Target, a DUF2442 domain-containing protein from Bacillota: MKSPDIIRAKVLDDYLIHITFENGEERIFDIKPYLKYPVFKPLKDEKEFNSYKIVDGTIEWSCGADLSTDTFYIESKALKNNAIM

Starting antibody Fv: VH: QVQLVQSGAEVKETGESLNISCKVSGNSFDTAFISWVRQMPGNGLEWMGRIFPVVGKINYRPSFQGHVTISADKSTSTAYLQWRSLKASDTAMYYCARFPYQIDDDSATPIPFDIWGQGTMVTVSS VL: EIVMTQSPLTLPVTPGAPASISCRSSQSVLKSDGYTRLDWYLQKPGQSPQLLIYLVSNRASGVPDRFSGSGSGTDFTLKISRVEAEDVGVYYCMQSLRTSDFGQGTRLEIK

Here is the predicted structure of the unmutated complex.
């Protein structure tokens, strides 16, 4: 099963990310568990956490950190109203 | 509209367990942090911690870490504050409050605790 | 954790007179989004707290225009241009950068 591409992301408080997927789903992803890995540690800095872009249907930070679209989709939680879409 | 309705007053003894609740009506449970705020008799407001129910993420004020448990049940839109063993110093009014999550617009103005529960008075006798 | 310090802690006011309450934070409460996360709450006797002013100077819905907030950096002020009997209660400042911290409260009393 192919995860939908990410078309928009907004970083939020406490290492949360609001993600909009191309199929219209909206999900909340928590990146905090990944901060233990060296490539993600720069995201502890709020400026670095806000420095990201959507590349190839996923999120990539300017420090080089990224995750697969599948990871963002499978490990995120759907917003309540999103399930009606 | 959105309401936070808390469980009723409790009279307990030292060492008993307790679970108080905060039911959120409407569609806001997924789009808000739910905080618990303590007010000891004659004292000011003290933030205890919060939960973001969508992901189950919890933050405690360090002084409350290990003393209380914050949880939520998404299926009933209810947040909980729990003690395993009450102390006399837990005698207080407890409020839940909503901090709306700003997800729809990058230019959206952040508005803090806009809606509060009615409070739950907990009295713990030794 | 940010320490929020209010002054005065008790404020007796003659009806119709102005009132001013000070709040100081132990560090900046400016978030990277450009909003200064300093808010004011009123707790009237026997009631839950209610939002009065958010983000330094914005009045919450239904709050009379005699209430105003100002400040920058770490120093903030709530003003009431003409105190009315219904304004009696305890006023709290609060910061909401990541978690929340309240000031000690200022009890406004009619003398």
């Amino acid at each position: 099963m192919k995860s939908p591409d990410i078309i928009r992301a907004k970083v939020l408080d406490d290492y949360l990310i609001h993600i909009t997927f191309e199929n219209g789903e909206e999900r909340i992803f928590d990146i905090k568990p990944y901060l233990k890995y060296p490539v993600f540690k720069p995201l502890k800095d709020e400026k670095e956490f806000n420095s990201y872009k959507i590349v190839d249907g996923t999120i990539e930070w300017s420090c080089g950190a990224d995750l697969s679209t599948d990871t963002f989709y499978i490990e995120s939680k759907a917003l309540k109203n999103n399930a009606i879409m | 509209q959105v309401q936070l309705v808390q469980s009723g007053a409790e009279v307990k003894e030292t060492g008993e367990s307790l679970n108080i609740s905060c039911k959120v009506s409407g569609n806001s449970f997924d789009t808000a942090f739910i905080s618990w705020v303590r007010q000891m008799p004659g004292n000011g407001l003290e933030w205890m911690g919060r939960i973001f129910p969508v992901v189950g993420k919890i933050n405690y004020r360090p002084s409350f870490q290990g003393h209380v448990t914050i949880s939520a049940d998404k299926s009933t839109s209810t947040a909980y504050l729990q003690w395993r063993s009450l102390k006399a110093s837990d005698t207080a009014m407890y409020y839940c409050a909503r901090f709306p999550y700003q997800i729809d617009d990058d230019s959206a103005t952040p508005i803090p605790f806009d809606i509060w529960g009615q409070g739950t008075m907990v009295t713990v006798s030794s | 954790e940010i320490v929020m310090t209010q002054s005065p802690l008790t404020l007796p006011v003659t009806p119709g007179a102005p009132a001013s309450i000070s709040c100081r934070s132990s560090q900046s409460v400016l978030k990277s989004d450009g909003y200064t996360r300093l808010d004011w709450y009123l707790q009237k006797p026997g009631q839950s707290p209610q939002l009065l002013i958010y983000l330094v100077s914005n009045r919450a819905s239904g709050v009379p225009d005699r209430f105003s907030g100002s400040g920058s950096g770490t120093d903030f002020t709530l003003k009431i241009s003409r105190v009315e009997a219904e304004d009696v209660g305890v006023y709290y400042c609060m910061q909401s950068l990541r978690t929340s911290d309240f000031g000690q409260g200022t009890r406004l009393e009619i003398k």

The site spans target strands (R8, K10–D13, L16, H18, I28, D30), loops (D14, K77–N81) and helices (K32, E46, K47, N50). HC and LC mark the antibody's heavy and light chains, each numbered sequentially. Every structure and binding effect here is computed; none is measured. Each candidate is compared with the parent sequence, the best design so far.

## Candidate 1

What is your verdict on HC V54R: a help, a hindrance, or neither for predicted binding?

Result: A hindrance. In CDR-H2, valine packs against target I28, K77 and L79. The variant has no reliable pose; long, charged arginine probably suits this greasy patch poorly.

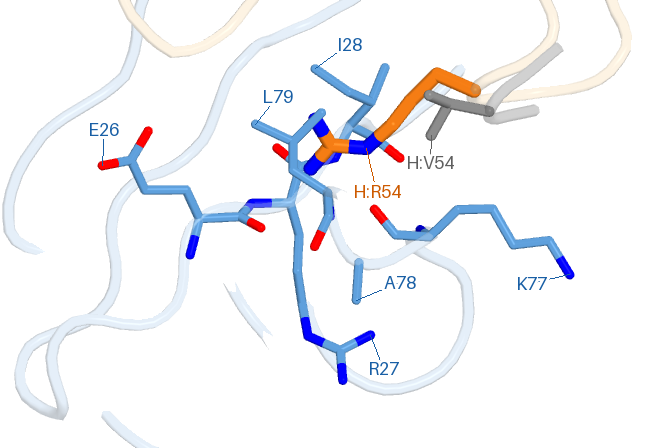
HC V54R overlaid on the parent pose near target I28, K77 and L79, with the old side chain gray, the new orange and the target blue. Each close-up shows one of several predicted models, with close polar atoms joined by dashes; a bond that most other predictions lack is treated as absent in the text.

## Candidate 2

Up, down, or flat: predicted binding after HC Y101D with LC L97V?

Result: Down. HC Y101 in CDR-H3 rests on target L12 and I28, while LC L97 in CDR-L3 grazes target D13. No trustworthy pose emerges. An acid may be unwelcome beside those hydrophobic residues, but neither substitution is tested alone.

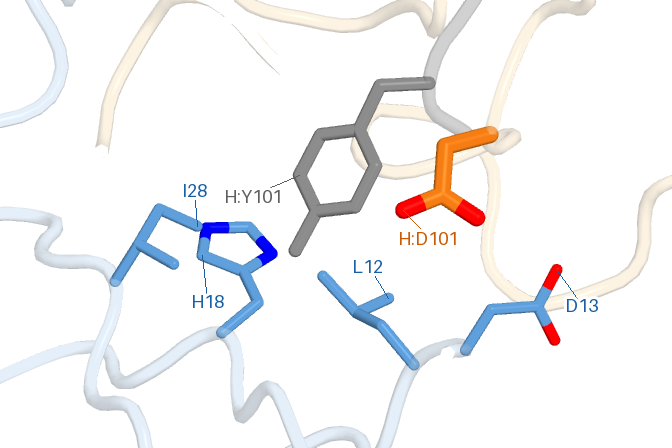
HC Y101D with target L12, D13, H18 and I28.

## Candidate 3

Is HC N59H predicted to be harmful or helpful?

Result: Harmful, apparently. This CDR-H2 asparagine hydrogen-bonds to target D14. Bulkier histidine may not reproduce that geometry, though its placement is uncertain.

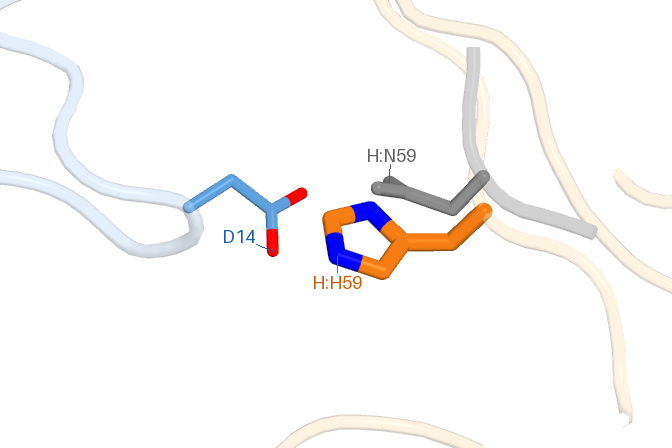
HC N59H with target D14.

## Candidate 4

Does HC F52D bring stronger predicted binding than the parent sequence?

Result: No, it weakens. The CDR-H2 phenylalanine covers target L16 and I28. The variant cannot be placed confidently, plausibly because a small acid cannot replace that hydrophobic surface.

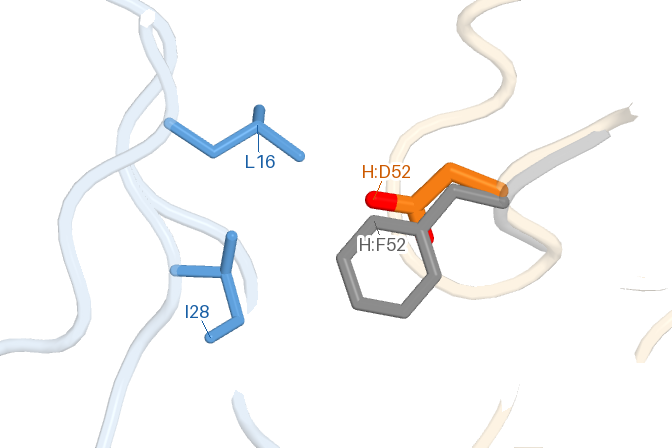
HC F52D overlaid on the parent pose, with target L16 and I28.

## Candidate 5

Are HC F52H and Y101E together a help, a hindrance, or neither for modelled binding?

Result: A hindrance. The original rings cover target L12, L16 and I28. Making both positions more polar leaves no dependable pose, again suggesting that this patch prefers hydrophobic cover.

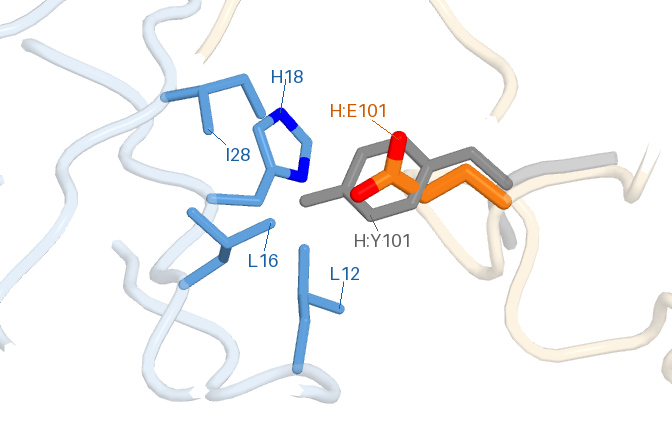
HC Y101E overlaid on the parent pose, with target L12, L16, H18 and I28.

## Candidate 6

Does expected binding go up, down, or stay flat after HC N27Y with R50N?

Result: Down. HC N27 in CDR-H1 only brushes target N81, as HC R50 in CDR-H2 does target D14. The new pose is uncertain, and such faint contacts do not explain the drop.

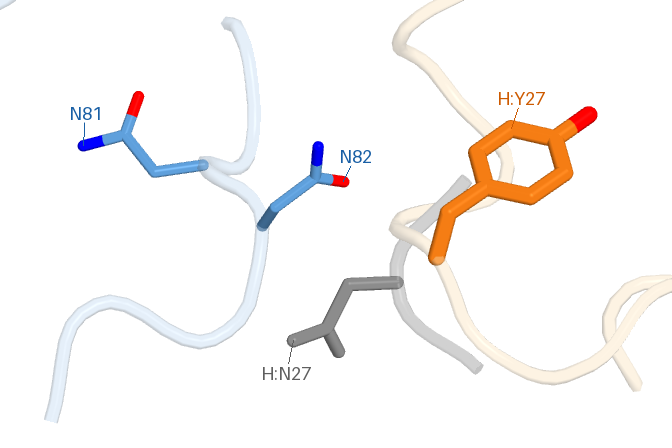
HC N27Y with target N81 and N82.

## Candidate 7

Is HC F33W with Y101N harmful or helpful in the prediction?

Result: Helpful, apparently, and greatly so. In CDR-H1, phenylalanine hardly reaches target L16, whereas the larger tryptophan packs against target D13, D14 and L16. HC N101 keeps no steady contact. HC R50 gains a salt bridge to target D13, and HC V54 leaves target K77. Tryptophan filling spare room is a plausible cause, but is not isolated. Both substitutions carry forward.

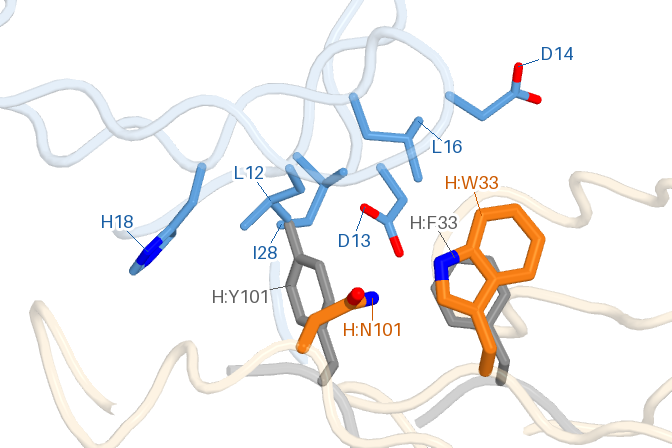
HC F33W and Y101N with target L12, D13, D14, L16, H18 and I28.

## Candidate 8

Does HC F52S with D106S strengthen predicted binding over the parent sequence?

Result: No, it weakens sharply, with no credible pose. Serines replace both the ring on target L16 and I28 and a CDR-H3 acid that forms salt bridges with target R8 and K10. Either loss could matter.

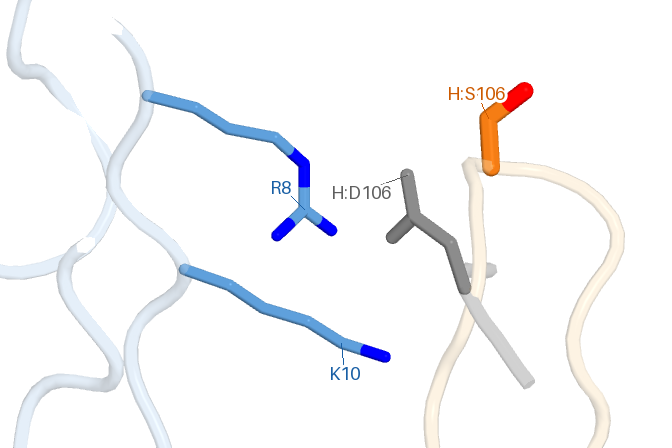
HC D106S overlaid on the parent pose, with target R8 and K10.

## Candidate 9

Your verdict on HC D104T with A108V: help, hindrance, or neither for computed binding?

Result: A help. Neither original CDR-H3 residue holds a steady contact. Threonine now skims target R8 and K10, while valine packs on target K10 and L12, probably adding useful nonpolar surface. HC D105 gains a salt bridge to target R8, although HC R50 loses its bridge to target D13. The pair shares the credit and carries forward.

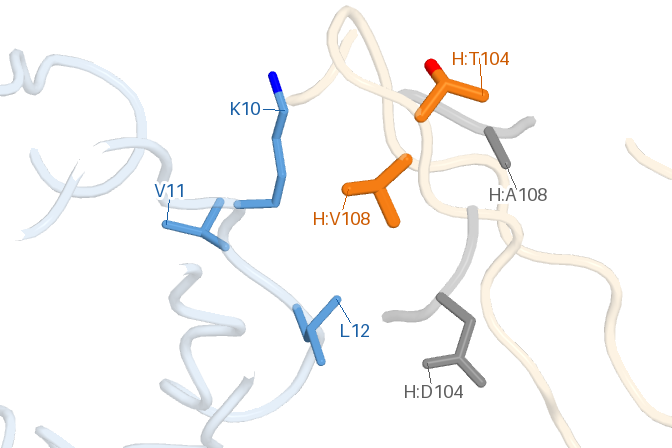
HC A108V and D104T with target K10, V11 and L12, the old binder overlaid on the new pose.

## Candidate 10

Up, down, or flat: modelled binding after HC D30S with R50P?

Result: Far down. HC D30 in CDR-H1 lies against target L79 and K80 and hydrogen-bonds to the latter's backbone; HC R50 barely meets target D13 and D14. The pose becomes unreliable. Serine may lose that grip, or proline may distort the antibody's backbone.

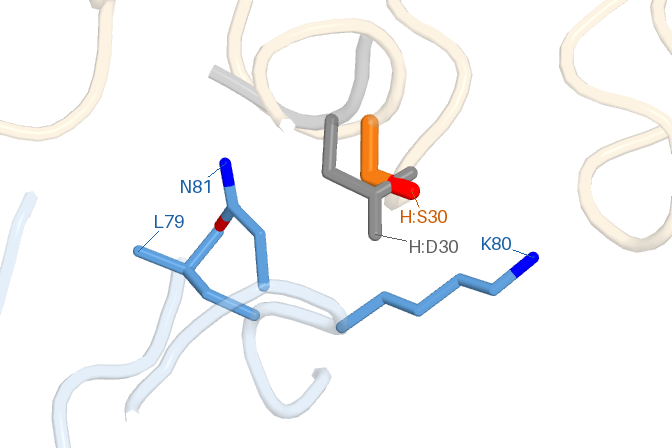
HC D30S overlaid on the parent pose, with target L79, K80 and N81.

## Candidate 11

Is HC V54I with T104N expected to be harmful or helpful?

Result: Very harmful, apparently. Isoleucine keeps valine's contacts with target I28 and L79, while asparagine loses threonine's light touch on target R8 and K10. HC F52 slips off target I28, and HC T31 off target L79. Extra bulk at HC 54 may displace its neighbors, though the pairing leaves the cause open.

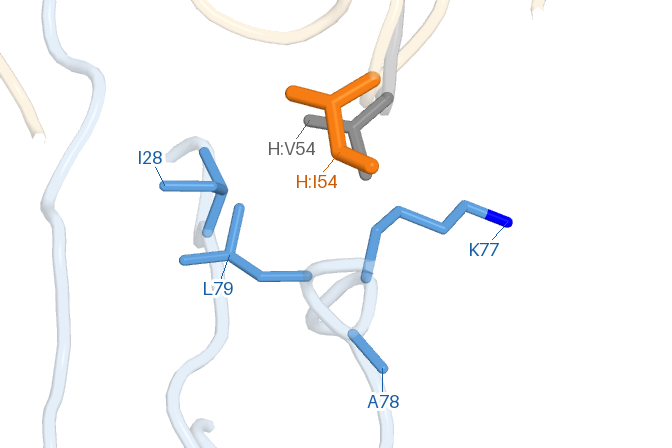
HC V54I with target I28, K77, A78 and L79.

## Candidate 12

Does HC F99I with LC S32G give stronger predicted binding than the parent sequence?

Result: No, it weakens. The CDR-L1 serine hydrogen-bonds to target E46 and N50 and packs on target E46 and K47. Glycine, lacking the hydroxyl, keeps only a backbone bond to target E46. In CDR-H3, isoleucine loses phenylalanine's faint contact with target D13. New bonds to target K10 and D13 seemingly fail to compensate.

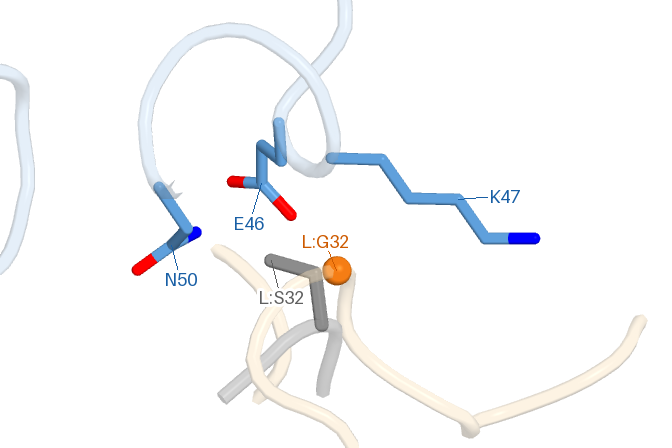
LC S32G with target E46, K47 and N50.

## Candidate 13

Is HC N101Y a help, a hindrance, or neither for predicted binding?

Result: A help. In this parent sequence, asparagine packs only on target L12. Tyrosine packs on target L12 and D13 and hydrogen-bonds to the latter's side chain and backbone, so a ring with a hydroxyl seems well suited here. The reversion carries forward, and suggests that candidate 7 owes its gain to HC W33.

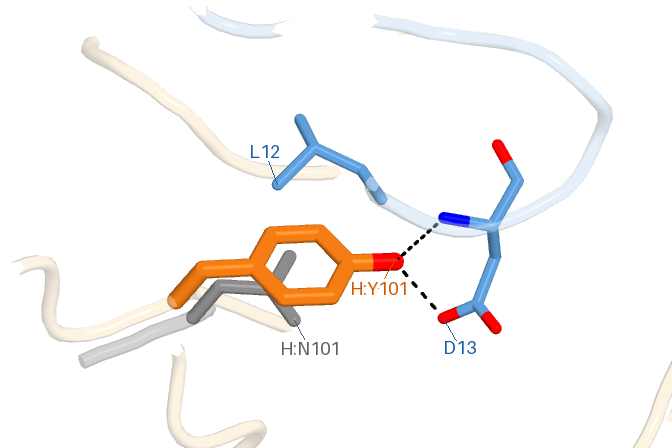
HC N101Y with target L12 and D13.

## Candidate 14

Up, down, or flat: computed binding after HC R50I with V54R?

Result: Far down. Arginine at HC 54 keeps contact with target K77 and hydrogen-bonds to the target A78 backbone, but abandons target I28 and L79. HC I50 loses a marginal contact with target D14. As in candidate 1, lost hydrophobic packing is a likely contributor.

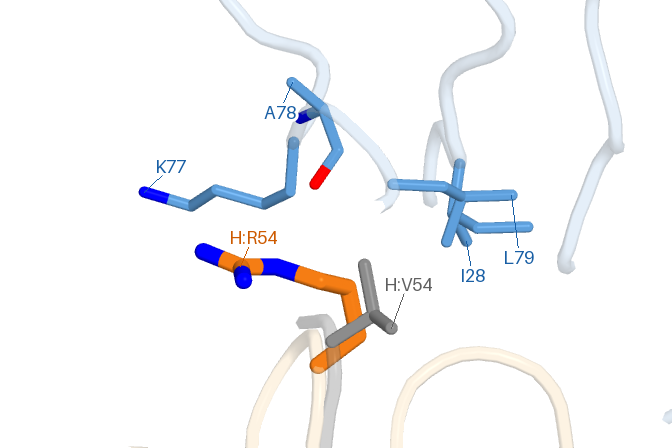
HC V54R with target I28, K77, A78 and L79.

## Candidate 15

Is HC T31E with K57L predicted to harm or help?

Result: Harm, apparently. In CDR-H2, lysine forms salt bridges with target D14 and D30 and bonds to the target D14 backbone. Leucine packs on target D14, L16 and K32 but cannot make those polar links. In CDR-H1, glutamate trades threonine's packing on target H18 for a hydrogen bond to target N81. Either change could be responsible.

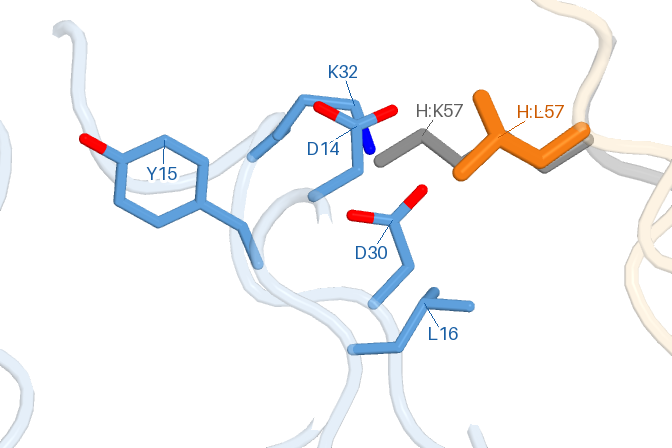
HC K57L with target D14, Y15, L16, D30 and K32.

## Candidate 16

Does HC D105T with LC D33G strengthen modelled binding beyond the parent sequence?

Result: No, it roughly matches the parent sequence, which stays. Threonine swaps a salt bridge with target R8 for packing and keeps the backbone bond to target K10, so the charge seems dispensable. In CDR-L1, glycine grazes target N50 just as aspartate does.

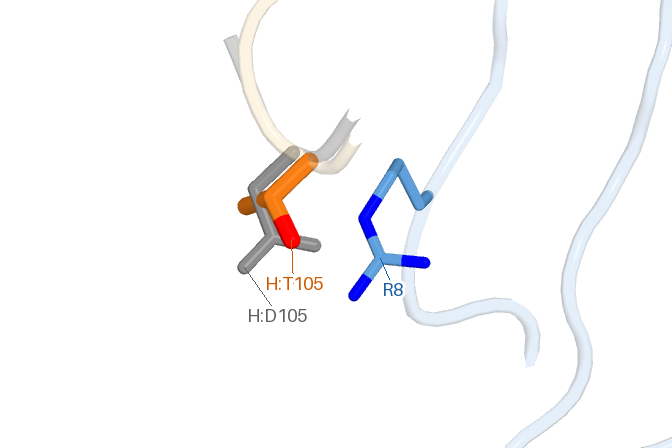
HC D105T with target R8.

## Candidate 17

What is your verdict on HC K57H: help, hindrance, or neither for expected binding?

Result: Neither, really, so the parent sequence stays. Histidine replaces lysine's salt bridges to target D14 and D30 with hydrogen bonds. It also packs on target K32, where lysine faces a like charge. These effects may cancel.

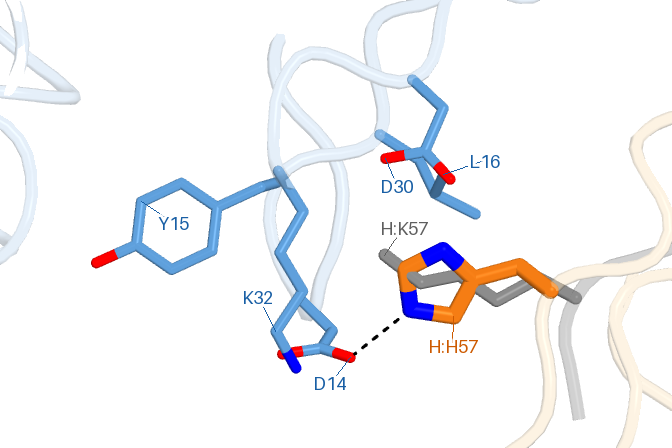
HC K57H with target D14, Y15, L16, D30 and K32.

## The final design

Candidate 13 is the best overall: VH: QVQLVQSGAEVKETGESLNISCKVSGNSFDTAWISWVRQMPGNGLEWMGRIFPVVGKINYRPSFQGHVTISADKSTSTAYLQWRSLKASDTAMYYCARFPYQITDDSVTPIPFDIWGQGTMVTVSS VL: EIVMTQSPLTLPVTPGAPASISCRSSQSVLKSDGYTRLDWYLQKPGQSPQLLIYLVSNRASGVPDRFSGSGSGTDFTLKISRVEAEDVGVYYCMQSLRTSDFGQGTRLEIK

It carries HC F33W, D104T and A108V, with HC Y101 restored. Its modelled interface is confident, and its predicted binding is far better than the starting design's.

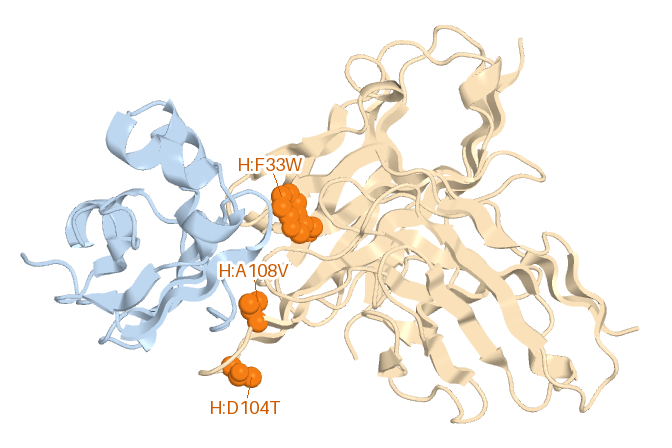
The final complex, with the target pale blue, the binder pale orange and side chains that differ from the start as orange spheres.

## What the target wants

The predictions favor hydrophobic cover over target L12, L16, I28 and L79: phenylalanine at HC 52, compact valine at HC 54 and tyrosine at HC 101, which also bonds to target D13. Tryptophan at HC 33 appears to extend that cover, and HC T104 with V108 is favored near target K10.

Around this core, they favor polar partners: lysine or histidine at HC 57 for target D14 and D30, asparagine at HC 59 for target D14, and probably serine at LC 32 for target E46 and N50.

They disfavor small or polar residues at HC 52, arginine at HC 54 and histidine at HC 59. Acids at HC 101 and replacements of HC R50 also fare poorly, though only in combinations.